# Substitutions in a nanobody against a ribonuclease P protein

The target is the ribonuclease P protein component from a Clostridiales bacterium.

Target sequence: MQQQYRIRKNGHFRFVYRRGKHASGKLIRLHYVKARRIQVGFSVSRQVGGAVTRNLVKRRLRESFRHLIPDVKGGHYVFTANPASALASYQELSNQMRALLSRVDALKGAP

Starting nanobody, numbered sequentially along the chain: EVQLVESGGGVVQPGGSLRLSCVASRIPSRDPVLAWYRQTPGNQRDWLATIFPGRGTEYADSVKGRFTVSRDNAKNTVYLQMNSLRPEDTALYYCRDEKELYWGQGTLVTVSS

Predicted starting complex, target first:
């Protein structure tokens, strides 16, 4: 994930959680607040597993979103991994991420 | 180019049922992620249900237990079975390809006594 897109302050995470639109799936949850710049954060529940597993899931989420950056609207995004994400394939995580982005109206339309 | 065509809308009394169809053509992906949305005038589109390539499904709380999404891959068709319809289900219903980001033109459902 390019560093320019990362949310680094706990205040931004809390703001997005309180004020944004949200969508939940079986594998991940999304909170989204419209804004001019794209910023994204990833949170992985301790119930997902140990540190190695949580870091792997977080890396997969970052990579999935990175490929979607050309398709998403400006805004602050927080993705939270549910325990089921530890057993999900990369493609399953990517598919659900697209579905969640669509549910909060964060995807640009087709050209 | 992708085309999505919804059909099956109409007028039905409260408690009734309808089955909507979404026929997809020229989808580049063999494993599309397809979803149903609805919209009332002056409001944004509301998500209803998603069906994933492995036939996994997810539903909005407002329709869980009443609506069922399914797919027939041989016909490139996704269905929305709507049971126990209520006046608040009156809306324009859209199909969307979440990978290719295309919308259908919509089919109107009116639930009126």
């Amino acid at each position: 994930m390019q560093q320019q897109y990362r949310i680094r302050k706990n205040g931004h995470f809390r703001f997005v959680y309180r004020r944004g639109k949200h969508a939940s799936g079986k594998l991940i949850r999304l909170h989204y607040v419209k804004a001019r710049r794209i910023q994204v954060g990833f949170s992985v529940s301790r119930q997902v597993g140990g540190a190695v597993t949580r870091n792997l899931v977080k890396r997969r989420l970052r990579e999935s979103f990175r490929h979607l950056i050309p398709d998403v609207k400006g805004g602050h995004y927080v993705f939270t991994a549910n325990p089921a994400s530890a057993l999900a394939s990369y493609q399953e995580l990517s598919n659900q991420m697209r579905a969640l982005l669509s549910r909060v109206d964060a995807l640009k339309g087709a050209p | 180019e992708v085309q999505l065509v919804e059909s099956g809308g109409g007028v039905v009394q409260p408690g009734g049922s309808l089955r909507l169809s979404c026929v997809a053509s020229r989808i580049p992906s063999r494993d599309p992620v397809l979803a149903w949305y609805r919209q009332t005038p002056g409001n944004q589109r509301d998500w209803l249900a998603t069906i994933f390539p492995g036939r996994g499904t997810e539903y909005a709380d407002s329709v869980k237990g009443r609506f069922t999404v399914s797919r027939d891959n041989a016909k490139n068709t996704v269905y929305l079975q709507m049971n126990s319809l209520r006046p608040e289900d009156t809306a324009l219903y859209y199909c969307r390809d979440e990978k290719e980001l295309y919308w259908g033109q919509g089919t109107l459902v009116t639930v009126s006594s």

All structures and outcomes here are computer predictions, with no experimental check.

## D31Y

Is D31Y good or bad for binding?

Prediction: Bad, by a wide margin. The binder's D31, in CDR1, has no stable contact with the target, yet with tyrosine there the model cannot place the nanobody reliably. The contacts do not explain this. The starting design remains the reference, the best design so far.

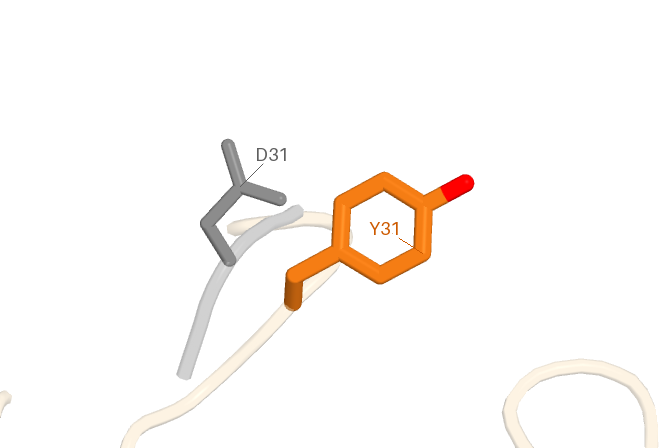
D31Y overlaid on the reference pose, with the old side chain gray and the new one orange; target residues, blue in these close-ups, are too distant to appear. Here and below, any dashes link polar atoms that lie close in one sampled model; only those that persist from model to model count as bonds in the text.

## E58R/E100D

Would E58R/E100D be preferred over the reference for engaging the target?

Prediction: No, the reference binds far better. The binder's E58, in CDR2, rests against target G25 and K26, hydrogen-bonds to the K26 backbone and Q96, and forms a salt bridge with R103. Binder E100, in CDR3, only grazes target A110.

The variant has no dependable binding mode. Reversing the charge opposite target R103 is a plausible cause, but the substitutions are not tested separately.

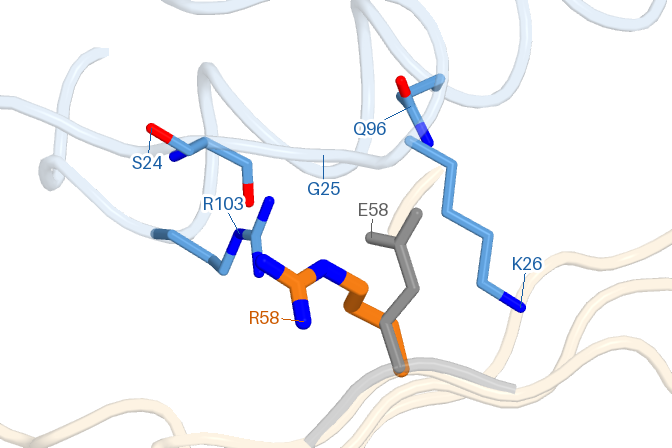
E58R overlaid on the reference pose, with target G25, K26, Q96 and R103.

## L101D

Can L101D out-bind the reference?

Prediction: No, it falls far short. The binder's L101, in CDR3, packs against target L107, a pairing that shields two nonpolar side chains from water. With aspartate, the model finds no convincing complex. A carboxylate is costly to bury and probably a poor partner for leucine.

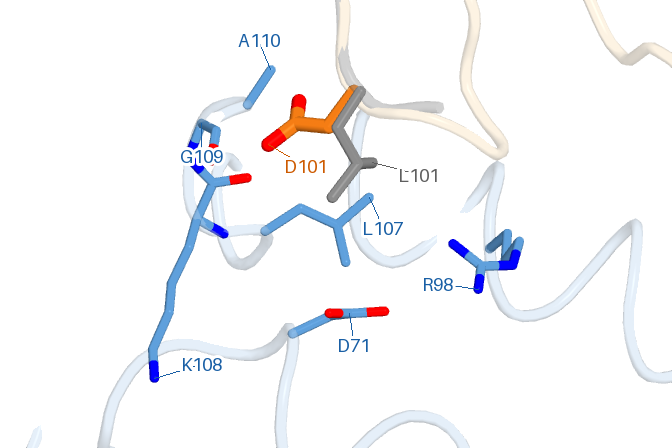
L101D overlaid on the reference pose, with target D71, R98, L107 and K108.

## T57L

Does T57L help or hurt binding?

Prediction: It hurts. The binder's T57, in CDR2, hydrogen-bonds through its backbone to target K26, whereas L57 keeps no lasting contact. Leucine has the same backbone groups, so the side chain may act indirectly, by shifting the loop.

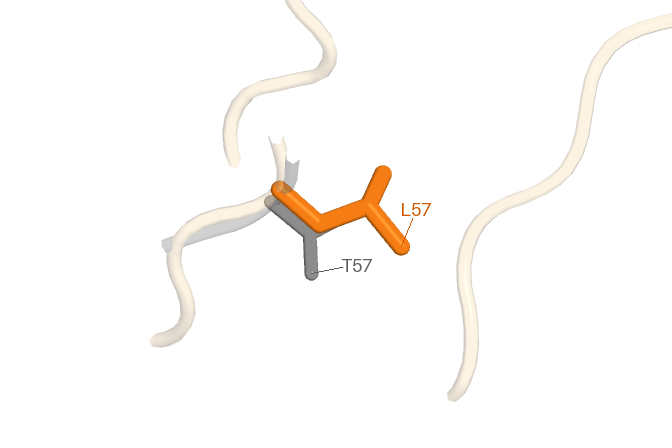
T57L, with no target residue near enough to show.

## F52I/K99N

Would F52I/K99N be favored over the reference?

Prediction: No, the reference binds much better. The binder's F52, in CDR2, lies against N95, Q96 and A99 on a target helix, and the backbone of binder K99, in CDR3, hydrogen-bonds to target R98. The variant cannot be positioned with confidence. Losing the broad aromatic ring may matter, though this pair alone cannot assign the blame.

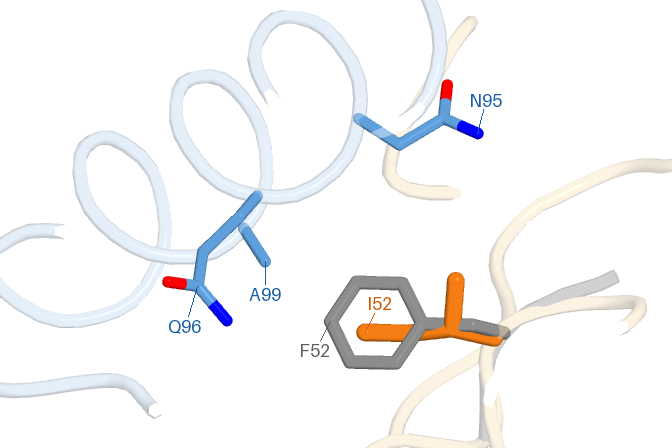
F52I overlaid on the reference pose, with target N95, Q96 and A99.

## L101A

Can L101A bind more tightly than the reference?

Prediction: No, it trails by a long way. Alanine keeps binder position 101 nonpolar, but no reliable complex emerges. A methyl group probably cannot reach target L107 as leucine does, which suggests that avoiding charge is not enough here.

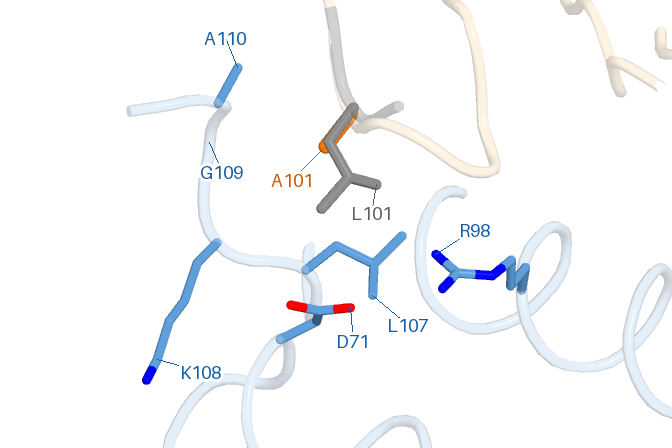
L101A overlaid on the reference pose, with target D71, R98 and L107.

## F52L

Good or bad for binding: F52L?

Prediction: Very bad. Leucine replaces the binder ring that covers target N95, Q96 and A99, and the binding mode becomes uncertain. Although hydrophobic, leucine is smaller and lacks a flat face, so it may cover this stretch of helix less well.

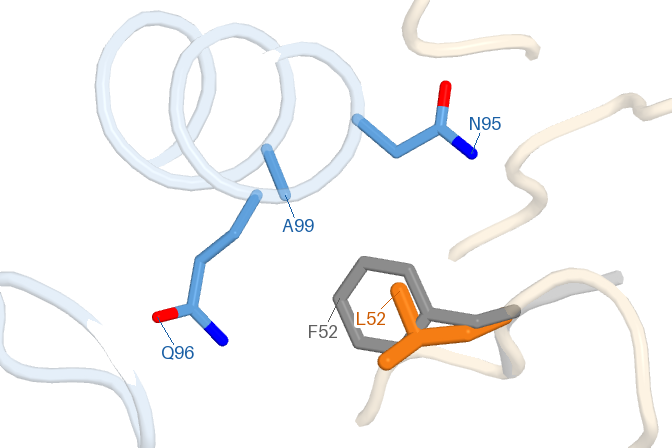
F52L overlaid on the reference pose, with target N95, Q96 and A99.

## L101H

Would L101H be preferred over the reference?

Prediction: No, the reference binds far better. Histidine offers more bulk than alanine at binder position 101, yet again the model settles on no trustworthy placement. Its polar, planar ring seems a poor stand-in for leucine against target L107.

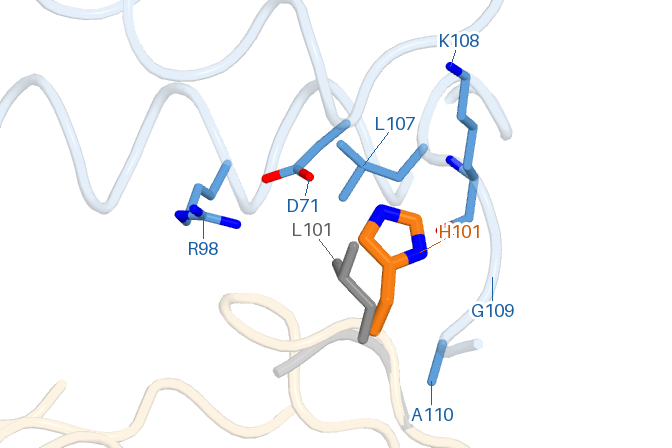
L101H overlaid on the reference pose, with target R98, L107 and K108.

## F52I/P53S/E98L

Can F52I/P53S/E98L out-bind the reference?

Prediction: No, it roughly ties. In CDR2, the binder's I52 only brushes the three target residues that phenylalanine packs against, and S53 loses proline's faint touch on target N95. In CDR3, binder L98 gives up glutamate's hydrogen bond to target S102, keeps the backbone bond to target R98, and packs against R98, S102 and L107.

Elsewhere, binder D31 and K99 gain hydrogen bonds to target N95, and binder R96 gains one to the target K108 backbone. Binder E58 loses its packing on target G25 and its bonds to K26 and Q96. Gains around CDR3 may offset losses in CDR2. The reference is unchanged.

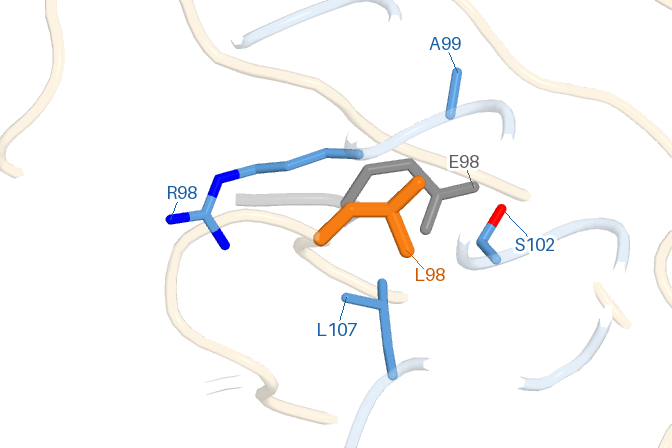
E98L with target R98, A99, S102 and L107.

## S29L/K99N

Is S29L/K99N good or bad for binding?

Prediction: Good. Binder position 29, in CDR1, makes no persistent target contact as either serine or leucine. Binder N99 loses lysine's backbone hydrogen bond to target R98 and only skims target N95 and R98.

The contacts do not account for the gain. Removing a positive charge near an arginine could help, but neither substitution is isolated. Both carry forward in the new reference.

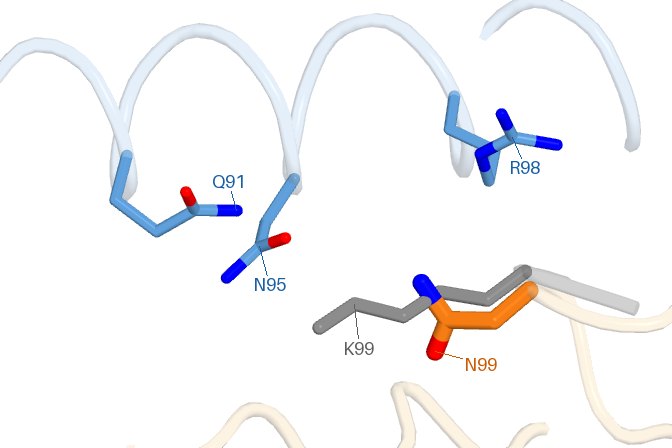
K99N with target Q91, N95 and R98.

## F52I

Would F52I be preferred over the new reference for engaging the target?

Prediction: No, the reference binds much better. Without the binder's ring against target N95, Q96 and A99, the model has no firm placement. Isoleucine alone is therefore enough to do the damage here. Its tie in F52I/P53S/E98L suggests that other changes can compensate for the smaller side chain.

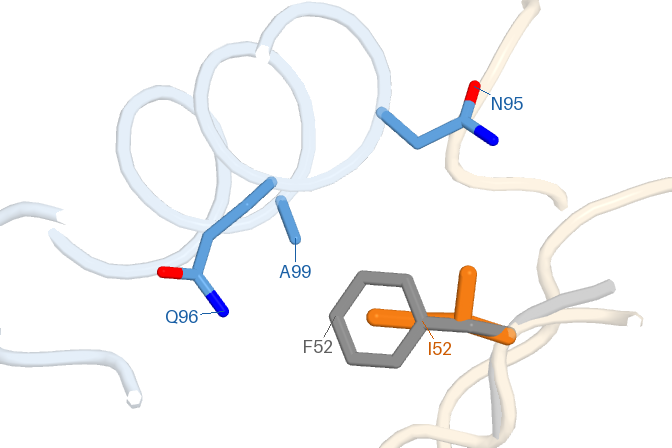
F52I overlaid on the reference pose, with target N95, Q96 and A99.

## G56I

Can G56I out-bind the reference?

Prediction: No, it falls short. The binder's G56, in CDR2, has no regular target contact, and isoleucine adds only a glancing one with target K26. That does not explain the loss. Glycine permits backbone angles that isoleucine resists, so the loop may be less comfortable in this particular sequence.

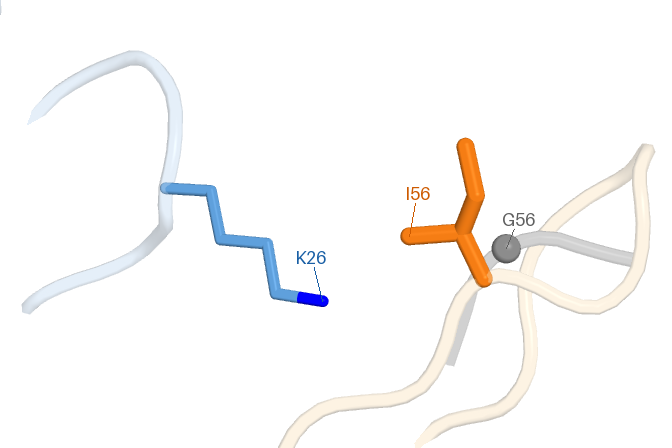
G56I with target K26.

## N99Y/L101I

Does N99Y/L101I help or hurt binding?

Prediction: It hurts badly. Tyrosine adds bulk where the binder's N99 lightly touches target N95 and R98, while isoleucine moves the branch point of the binder side chain that meets target L107. No credible complex results. Either could be responsible, although a strict shape requirement would fit the other losses at position 101.

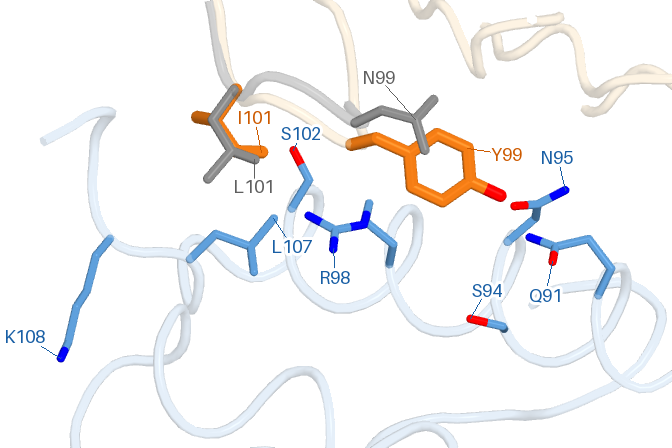
N99Y/L101I overlaid on the reference pose, with target N95, R98, S102 and L107.

## D31Y/P32N/G56I

Would D31Y/P32N/G56I be favored over the reference?

Prediction: Yes, it binds better. None of these binder positions, two in CDR1 and one in CDR2, holds a target contact before or after. The gains appear in CDR3: binder R96 hydrogen-bonds to the target G109 backbone, binder E98 packs against target S102, and binder L101 against target K108.

D31Y and G56I each lose when tried alone in earlier references, so context matters. Replacing the rigid proline may let the loops settle differently, but P32N is never tested by itself. All three join the reference.

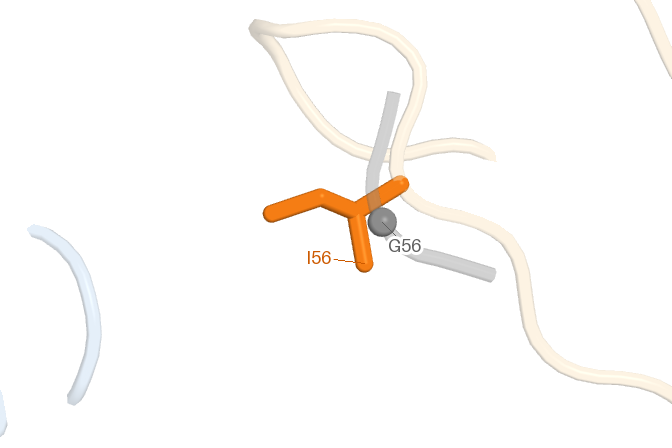
G56I, with no target residue close enough to draw.

## P53S

Can P53S bind more tightly than the reference?

Prediction: No, it falls far short. The binder's P53 only just reaches target N95, but with serine the nanobody's placement becomes unreliable. So slight a contact hardly explains the loss. Proline may instead brace CDR2 beside F52, a role that seems to depend on context, since the earlier triple containing P53S ties.

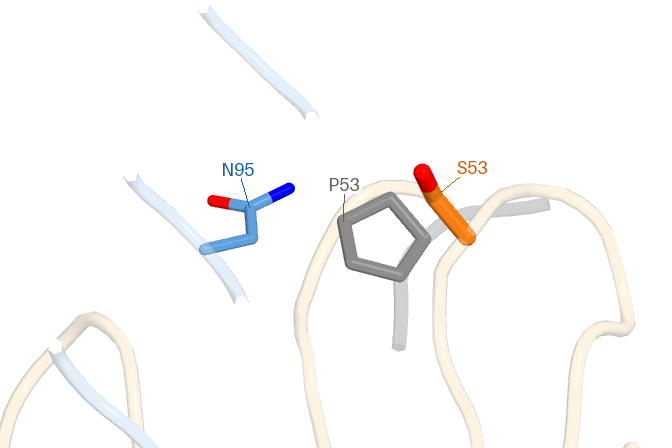
P53S with target N95.

## E98L

Good or bad for binding: E98L?

Prediction: Good. The binder's E98 hydrogen-bonds to target S102 and packs against it. Leucine gives up that bond, retains the backbone bond to target R98, and spreads its packing across target R98, A99, S102 and L107.

This patch offers considerable nonpolar surface, including the carbon stem of the arginine, and covering it is apparently worth more than one hydrogen bond. The result also supports the idea that E98L compensates in F52I/P53S/E98L. The substitution joins the reference.

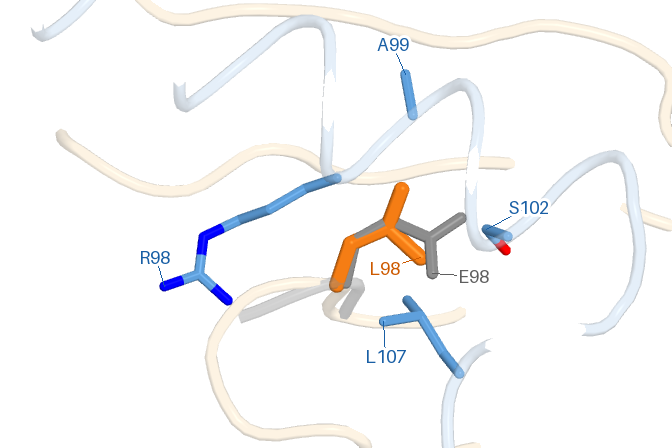
E98L with target R98, A99, S102 and L107.

## V33A/L34F

Would V33A/L34F be preferred over the reference?

Prediction: No, the reference binds far better. In CDR1, the binder's V33 packs against target N95, while its neighbor L34 has no consistent target contact. The variant yields no well-defined complex. Alanine may leave a gap, or phenylalanine may disturb the nanobody's own packing; the two effects cannot be separated.

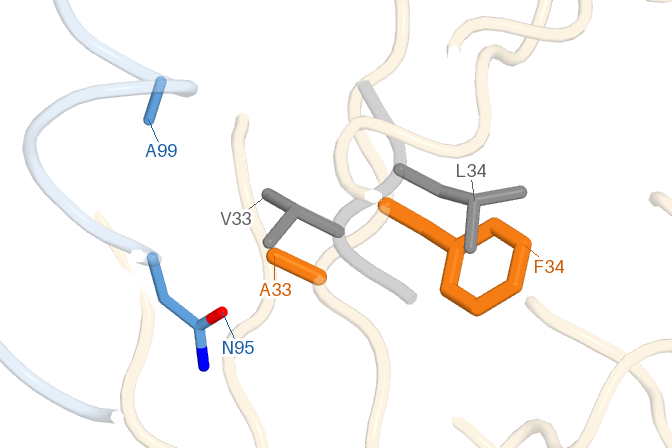
V33A/L34F overlaid on the reference pose, with target N95 and A99.

## What this target wants from a binder

The best design is S29L/D31Y/P32N/G56I/E98L/K99N. It is predicted to bind far better than the starting nanobody, and its interface is modelled with confidence.

Final sequence: EVQLVESGGGVVQPGGSLRLSCVASRIPLRYNVLAWYRQTPGNQRDWLATIFPGRITEYADSVKGRFTVSRDNAKNTVYLQMNSLRPEDTALYYCRDLNELYWGQGTLVTVSS

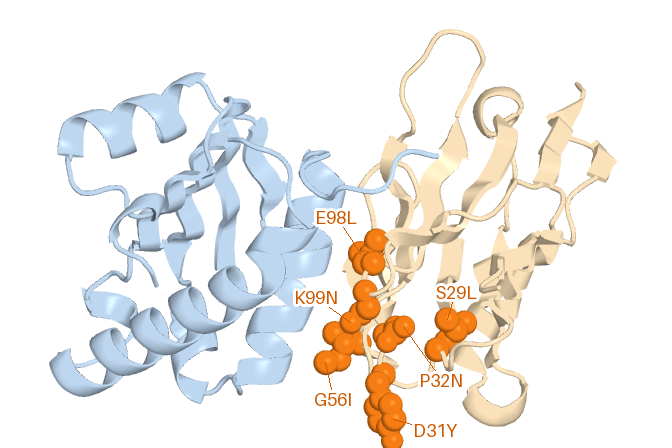
The final complex, with the target pale blue, the binder pale orange and side chains that differ from the start as orange spheres.

The predictions favor close packing along the target helix from N95 to R103 and on the loop that follows. On the binder, that means an aromatic F52 against target N95 and A99, V33 against target N95, and leucines at 98 and 101 that both meet target L107. Binder L98 also covers target R98, A99 and S102, while binder N99 rests on target R98.

Polar contacts complete the modelled interface. The binder's acidic E58 pairs with target R103 and hydrogen-bonds to target Q96. Binder Y37 and R96 both hydrogen-bond to target S102, and R96 also reaches the backbone of target K108 and G109. The binder's framework adds W47 against target R103, and R45 and W103 against target P111. Of these residues only E58 is ever substituted, so the need for the others is untested.

The predictions argue against shrinking binder F52 without compensation, making position 101 small, polar or charged, and putting leucine at 57. Less certainly, they disfavor a positive charge at 58. They also favor keeping P53 and judging loop substitutions in combination, because residues that scarcely meet the target can still shift predicted binding in either direction.